The target was a cysteine-rich transmembrane CYSTM domain-containing protein from Sordariomycetes.

Target sequence: MCNTISYKLPCEHVQAQTSYCSKAPPPSKKDPSSRKTCRNVTQQNIPYPPPPGYDQRPLPKCPLASCPYEARNRCWNCCWCGKGWNDGGRCSCVMIIDGNEYRCEHICCSTCTAAIDG

Starting minibinder sequence: SKRKEFLKKVMKVKEFMKKNYNREKERLKNEGYSKKEQKELMKEYLRDQKAHFKRIVREIKAKQ

A model of the two together, with the target as the first chain:
């Protein structure tokens, strides 16, 4: 039985990993990366942070070429609140506005900057 | 009144957002982006600001 596990990444994107059983067709010579599953596939969706037993170390790279979080080497300055050195996909700043606390929660985007050159 | 307190909090959030907008505008100018690039980046920034504003206003209402 083939199995697909979809991991939610810190950048809010999804990485899918498929394990192929003995009944799955062999990889195509023309396109080996596009292997098909057998007709019996189980599906798991793993949230972020993952529960025990589903940790991925090191964290897998986001499959989206345009991912802003990966483009900033997973260390970024938030364009919304100004907090530097974010290492998660969401800004962790707690903003204080006139004595009231509001979480920033900005998701790394194209106007955010890298905290580290390269 | 609760309505007056709500509007006061919304006003303070708007003031914070205006400050952030001006900071980002100056940052793009100082980092040497072309005027076309500045326009497109600030358009995206404003879109994100509007989404954050709506979220924070909902949080303020929920706490009233």
């Amino acid at each position: 039985m083939c199995n697909t596990i979809s991991y939610k990444l810190p950048c809010e994107h999804v990485q899918a990993q498929t394990s192929y059983c003995s009944k799955a067709p062999p990889p195509s010579k023309k396109d080996p990366s596009s292997r098909k599953t057998c007709r019996n596939v189980t599906q798991q969706n793993i949230p972020y942070p993952p529960p025990p037993g589903y940790d991925q170390r090191p964290l897998p790279k986001c499959p989206l070429a345009s991912c802003p979080y990966e483009a900033r080497n997973r260390c970024w300055n938030c364009c919304w609140c100004g907090k530097g050195w974010n290492d998660g996909g969401r800004c962790s700043c707690v903003m204080i506005i006139d004595g009231n606390e509001y979480r920033c929660e900005h998701i790394c985007c194209s106007t955010c900057t890298a905290a580290i050159d390269g | 009144s609760k309505r007056k307190e709500f509007l006061k909090k919304v006003m303070k959030v708007k003031e914070f957002m205006k400050k952030n907008y001006n900071r980002e505008k100056e940052r793009l100018k100082n980092e040497g982006y072309s005027k076309k690039e500045q326009k497109e980046l600030m358009k995206e920034y404003l879109r994100d600001q509007k989404a954050h504003f709506k979220r924070i206003v909902r949080e303020i209402k929920a706490k009233q």

All structures, and all verdicts on whether binding rose, fell or held steady, came from computation rather than measurement.

The first variant carried M17L, in the binder's first helix. The starting design could not be placed reliably on the target, so Met17 had no known partners. Computed binding went down. The variant's position was also uncertain, leaving no contacts to explain why.

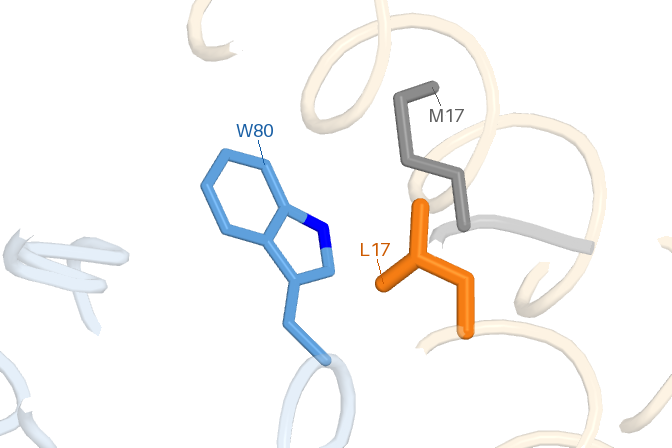
M17L near the target's Trp80, with the old side chain in gray, the new one in orange and target residues in blue. Throughout, dashed lines are the polar contacts of just the one model drawn; the text follows the consensus of the predictions, so the two can differ.

R55N replaced a long, positive side chain of unknown contacts in the binder's second helix with a short, neutral one. It was predicted to diminish binding, and no dependable complex emerged.

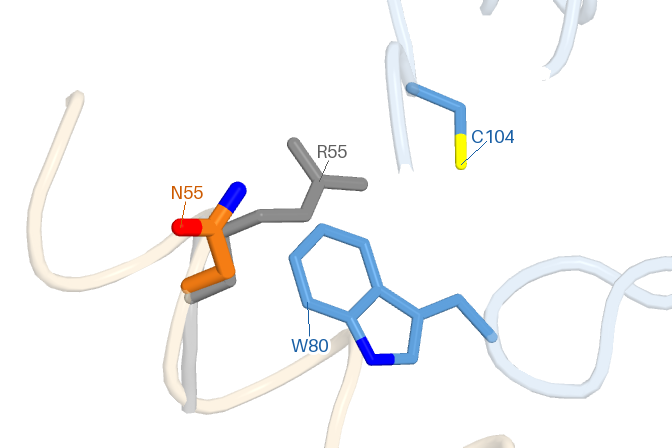
R55N with the target's Trp80 and Cys104, the old binder overlaid on the new pose.

R23L exchanged a first-helix arginine, likewise without assignable partners, for a hydrophobic residue. The modelled interaction got weaker, and the binder's placement stayed unresolved.

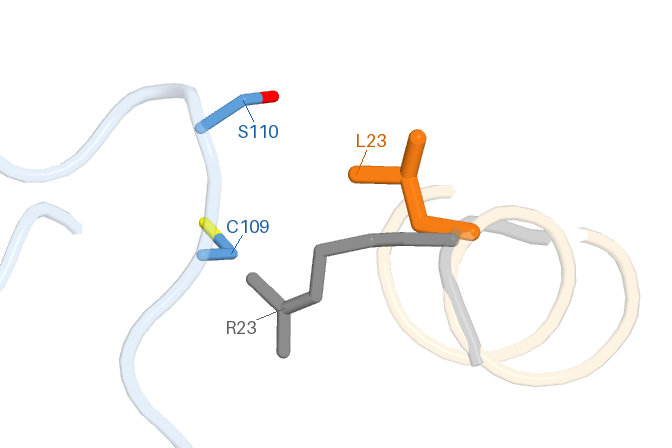
R23L with the target's Cys109 and Ser110, the old binder overlaid on the new pose.

One turn along, R27D reversed the charge at another position whose contacts were unknown. Computed binding was essentially unchanged, still without a defined interface, and the substitution was not kept.

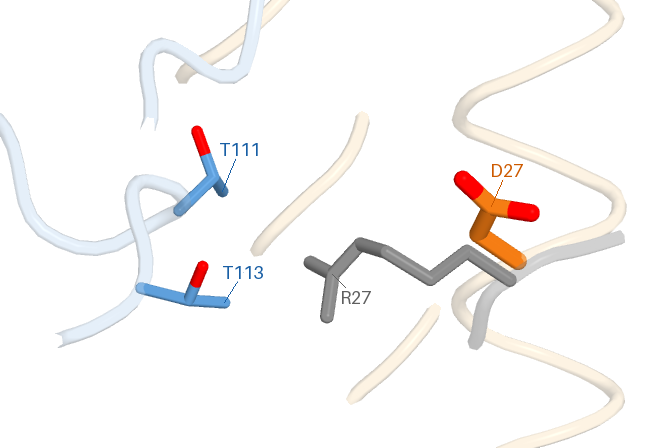
R27D beside the target's Thr111 and Thr113.

Y45V reduced a second-helix tyrosine, also of uncertain contacts, to a small branched residue. This was computed to be unfavorable, for reasons the unsettled model could not reveal.

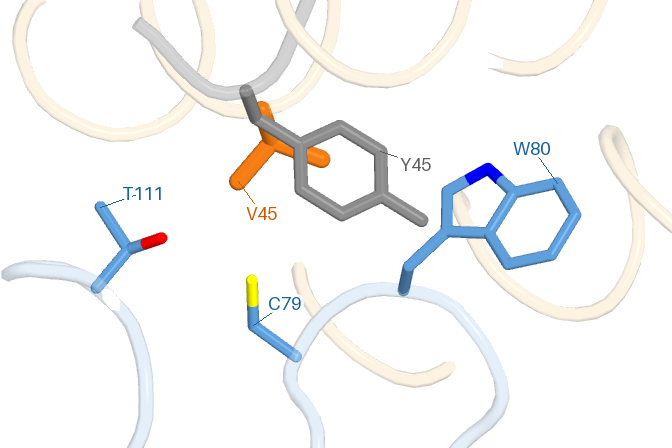
Y45V with the target's Cys79, Trp80 and Thr111.

I56V trimmed one carbon from the binder's Ile56, a second-helix residue with no established partner. Predicted binding fell, again without a trustworthy structure to interpret. The starting sequence remained the best design so far.

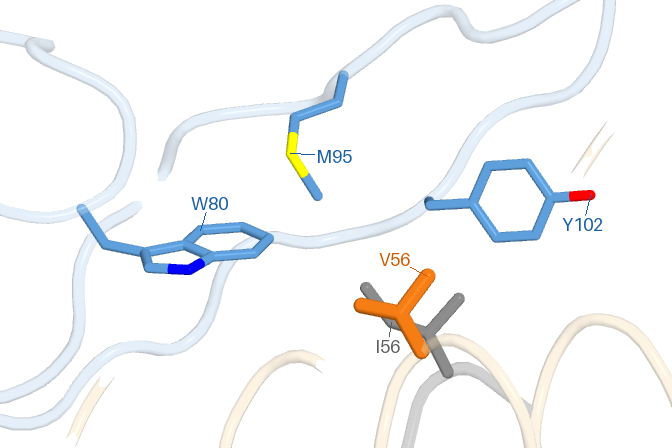
I56V with the target's Trp80, Met95 and Tyr102.

N20L swapped a polar first-helix residue, its contacts undefined, for a hydrophobic one of similar size. It was predicted to boost binding and was carried forward. The binder now took a well-defined position, with Leu20 against the target's Trp80. Leucine probably covered the indole ring better than asparagine could, and its greater preference for helices may also have helped.

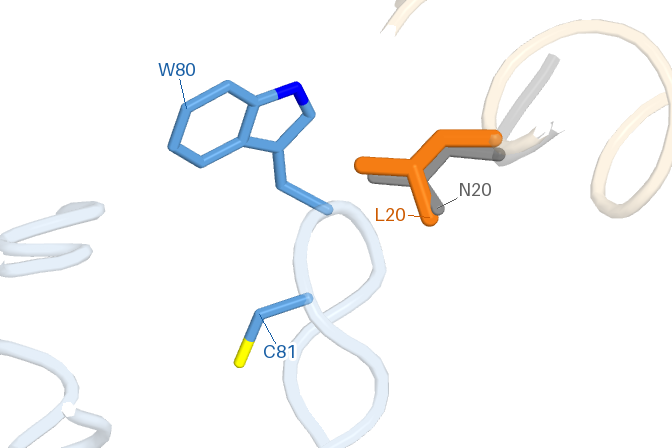
N20L beside the target's Trp80 and Cys81.

On this background, R27K altered a binder arginine that only grazed the target's Thr111 and Thr113. The modelled interaction held about steady, and arginine was retained. Lysine brushed the same threonines, so exchanging one long, positive side chain for another apparently mattered little.

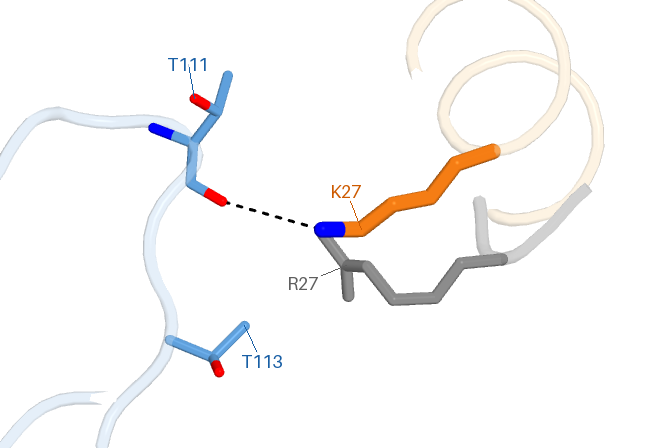
R27K beside the target's Thr111 and Thr113.

H52F changed a second-helix histidine that lay against the target's Trp80 and His106 and hydrogen-bonded to the latter. Computed binding went up, making this the best design so far. Phe52 gave up His106 but touched the target's Trp80 and Met95, suggesting that a nonpolar ring was worth more here than the hydrogen bond. Elsewhere, the binder's Met17 lost touch with Trp80, and its Arg55 came near the target's like-charged Arg103.

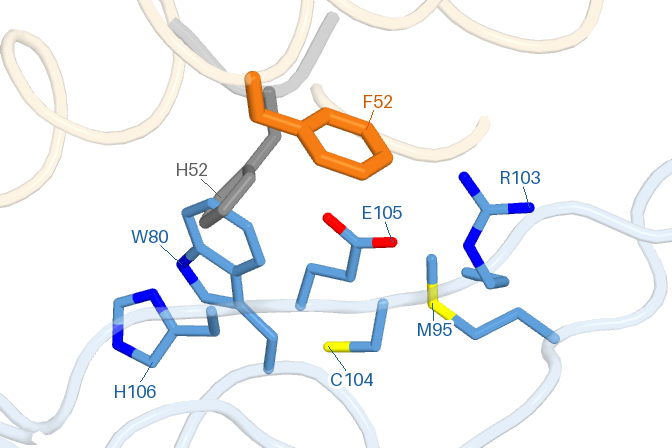
H52F with the target's Trp80, Met95 and Arg103 through His106.

R55I came next. The binder's Arg55 had hydrogen-bonded to the backbone of the target's Arg103 and Cys104, and rested against Glu105 in a salt bridge. The modelled interaction got much weaker, and the binder no longer had a clear position. Isolatine's hydrocarbon side chain could supply neither hydrogen bonds nor charge, which likely outweighed any relief from repulsion by Arg103.

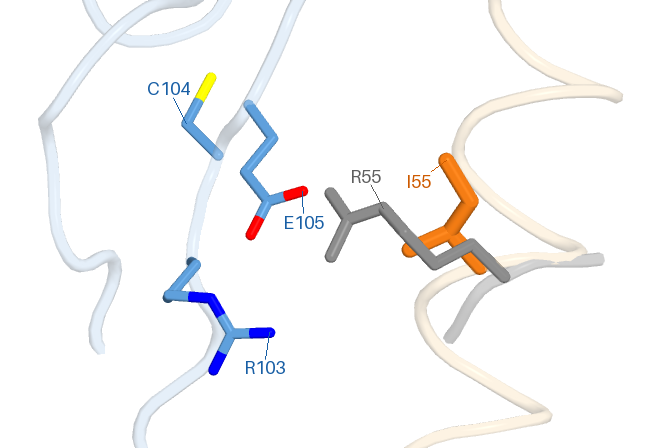
R55I with the target's Arg103, Cys104 and Glu105, the variant overlaid on the earlier pose.

R55P put proline in place of the same arginine, with its backbone hydrogen bonds and salt bridge. This was computed to be highly unfavorable, and the docking became uncertain. Proline could have distorted the helix, but the predicted losses with asparagine and isoleucine pointed to a shared cause: none matched arginine's reach and charge.

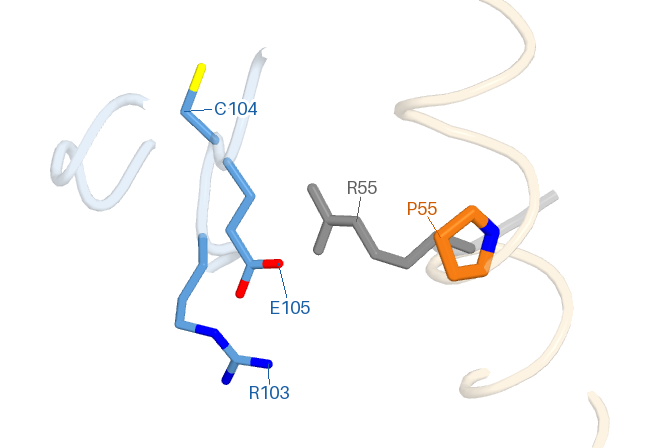
R55P with the target's Arg103, Cys104 and Glu105, the variant overlaid on the earlier pose.

Another variant combined L20I, R23Y, F52Q and E59L. The binder's Leu20 and Phe52 had both touched the target's Trp80, and Phe52 also Met95. Its Arg23 had hydrogen-bonded to the backbone of the target's Cys79 and Trp80, and its Glu59 had paired with Arg103. Computed binding dropped sharply, and no reliable complex remained. Hydrophobic and polar contacts were disturbed together, so no single substitution could be blamed.

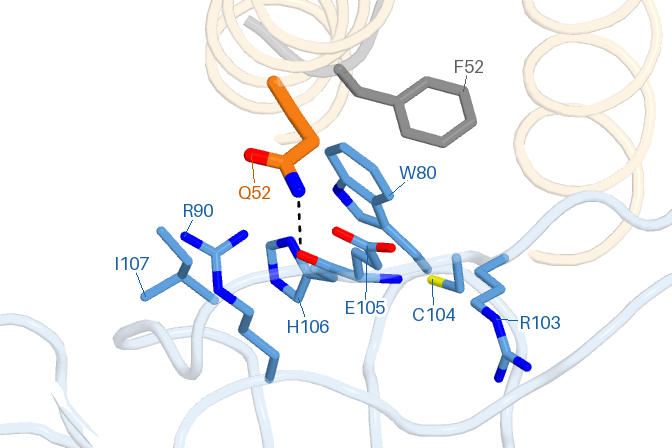
F52Q with the target's Trp80, Arg90 and Arg103 through Ile107.

Q49M replaced a second-helix glutamine that made only glancing contact with the target's Trp80. The modelled interaction got stronger, and the substitution joined N20L and H52F. Met49 settled against Trp80, presumably because a flexible, nonpolar side chain suited the ring better than an amide did.

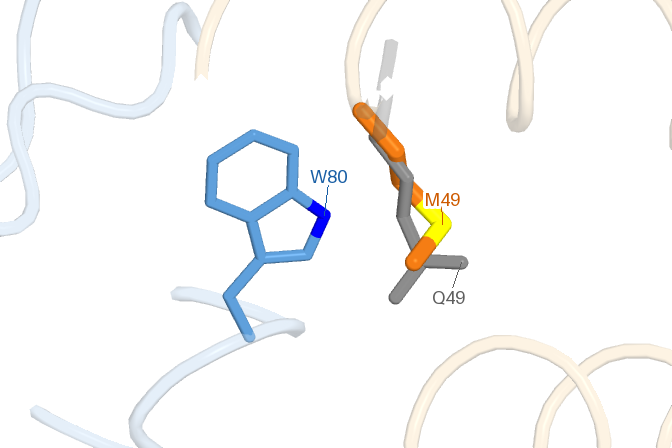
Q49M beside the target's Trp80.

E15A, F16Q, R27K and A51E were then introduced together. The binder's Glu15 and Ala51 had no lasting target contacts, its Phe16 lay against the target's Met95 and Ile97, and its Arg27 skimmed Thr111. The set was predicted to boost binding and became the best design so far.

Ala15 remained without a partner, Gln16 kept only Ile97, Lys27 met the target's Ser110, and Glu51 formed a salt bridge with the target's Arg90. The binder's Val13, Met17 and Glu24 gained contacts with the target's Ile97, Trp80 and Cys109, respectively. Meanwhile, the binder's Arg23 lost its bond to the Trp80 backbone, Glu24 stopped packing against Thr111, and Tyr45 left Cys79. The salt bridge was a plausible contributor, but the gain belonged to the group; R27K alone had earlier made little predicted difference.

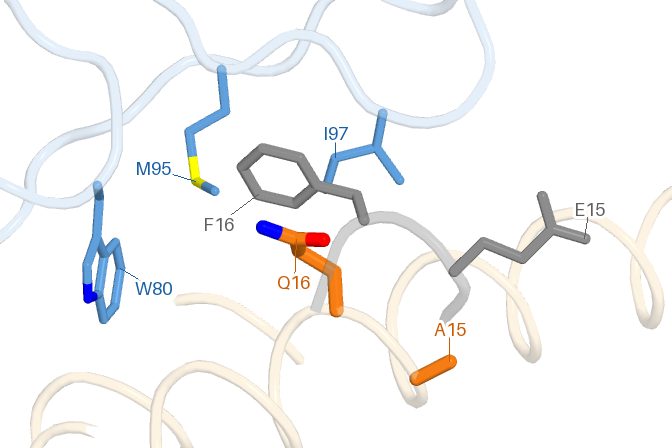
F16Q and E15A with the target's Trp80, Met95 and Ile97.

The next variant held R23K, E24M, E37F and E44P. In the binder's first helix, Arg23 had touched the target's Cys79 and bonded to its backbone, while Glu24 lay against Cys109 and hydrogen-bonded to the side chains and backbone of Ser110 and Thr111. In the second, Glu37 had hydrogen-bonded to the target's Ser66, and Glu44 rested on His13 and Leu64. Predicted binding fell steeply, and the binder could no longer be placed with confidence. Lost hydrogen bonds and a mid-helix proline were both possible causes, but their effects could not be separated.

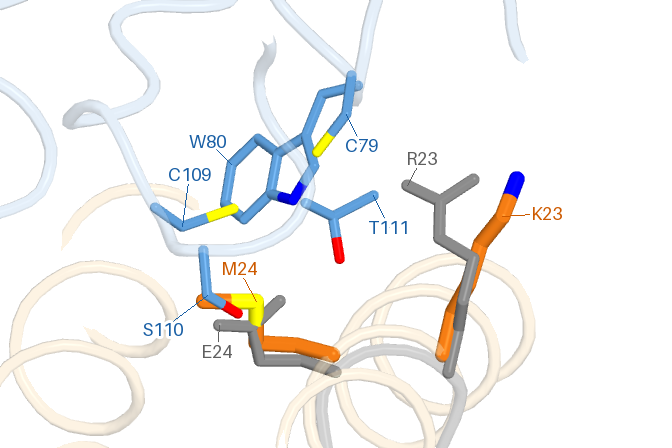
E24M and R23K with the target's Cys79, Trp80, Cys109, Ser110 and Thr111, the variant overlaid on the earlier pose.

L20M lengthened the binder's Leu20, which sat against the target's Trp80. It was computed to be unfavorable and was dropped. Met20 still touched Trp80, and the binder's Glu24 even added packing against the target's Ser110, so the contacts did not explain the loss. Leucine's compact, branched shape may simply have fitted better.

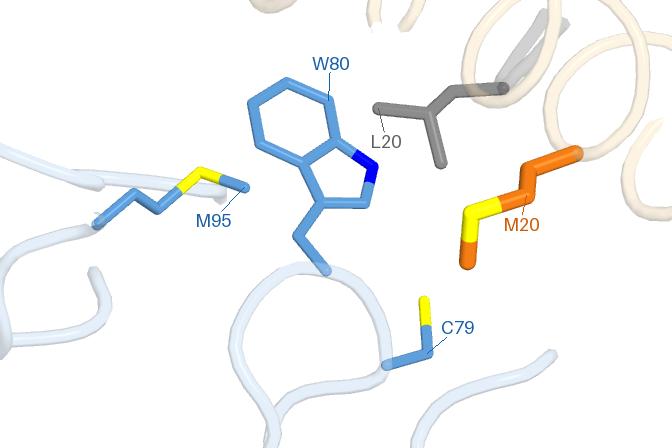
L20M with the target's Cys79, Trp80 and Met95.

K27I made a hydrophobic residue of the binder's Lys27, which leaned on the target's Ser110. Computed binding went down, and lysine stayed. Ile27 touched the target's Thr111 instead, while the binder's Glu24 lost its contact with Cys109 and its hydrogen bonds to Ser110. A branched, nonpolar neighbor may have disturbed this polar network.

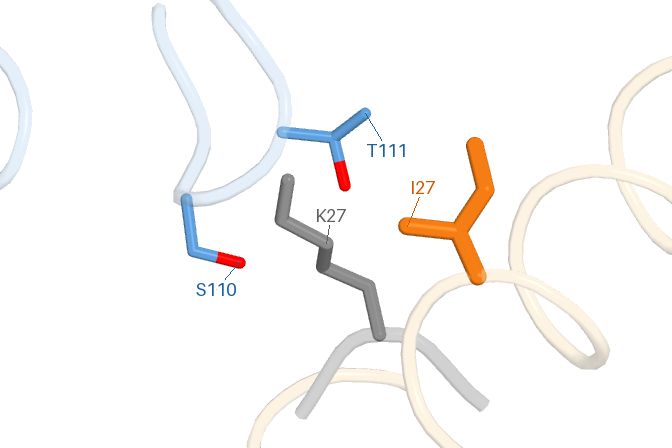
K27I beside the target's Ser110 and Thr111.

L41Y enlarged a second-helix leucine that rested against the target's Pro68. The substitution was predicted to diminish binding greatly and was discarded. Tyr41 met the target's Thr111 instead, and the binder's Glu24 again lost Cys109 and its bonds to Ser110. The bulky ring probably did not fit leucine's site and shifted the binder.

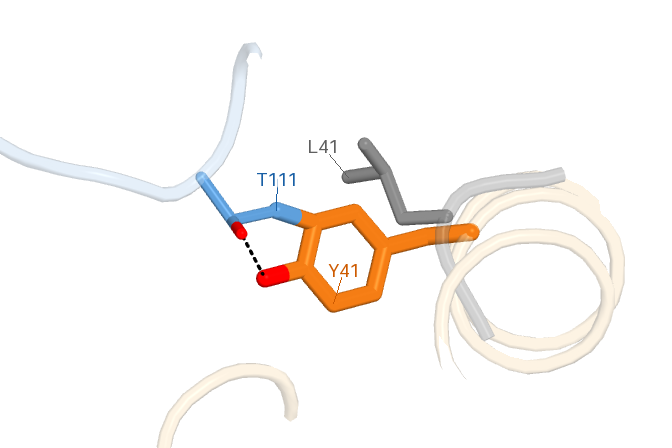
L41Y beside the target's Thr111, the old binder overlaid on the new pose.

The best design overall carried E15A, F16Q, N20L, R27K, Q49M, A51E and H52F. Its predicted binding was far stronger than that of the start, and its modelled interface was well defined.

Final sequence: SKRKEFLKKVMKVKAQMKKLYNREKEKLKNEGYSKKEQKELMKEYLRDMKEFFKRIVREIKAKQ

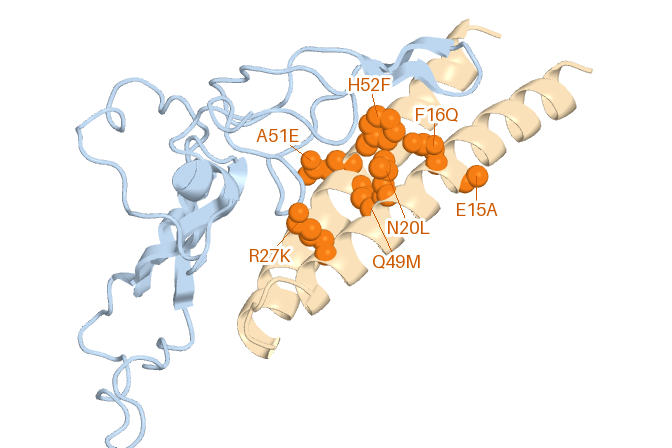
The final complex, with the target in pale blue, the binder in pale orange and side chains that differed from the start as orange spheres.

The predictions favored hydrophobic side chains around the target's Trp80, especially the binder's Leu20, Met49 and Phe52, joined by Met17 and Tyr45. Nearby, the binder's Val13, Ile56 and Ile60 met the target's Tyr102, and its Asp48 hydrogen-bonded to His106 and the Ile107 backbone, though these contacts were not tested in a well-defined complex.

Among the binder's polar residues, Arg55 had the clearest support, reaching the target's Glu105 and the adjacent backbone. The favored model also paired the binder's Glu51 and Glu59 with the target's Arg90 and Arg103, its Arg23 with the Cys79 backbone, and its Glu24 with Ser110 and Thr111, although their individual worth was not established in that complex. The predictions argued against replacing the binder's Arg55 with a shorter, uncharged residue, exchanging Leu20 for methionine, putting isoleucine at position 27, or introducing a bulky aromatic ring at position 41.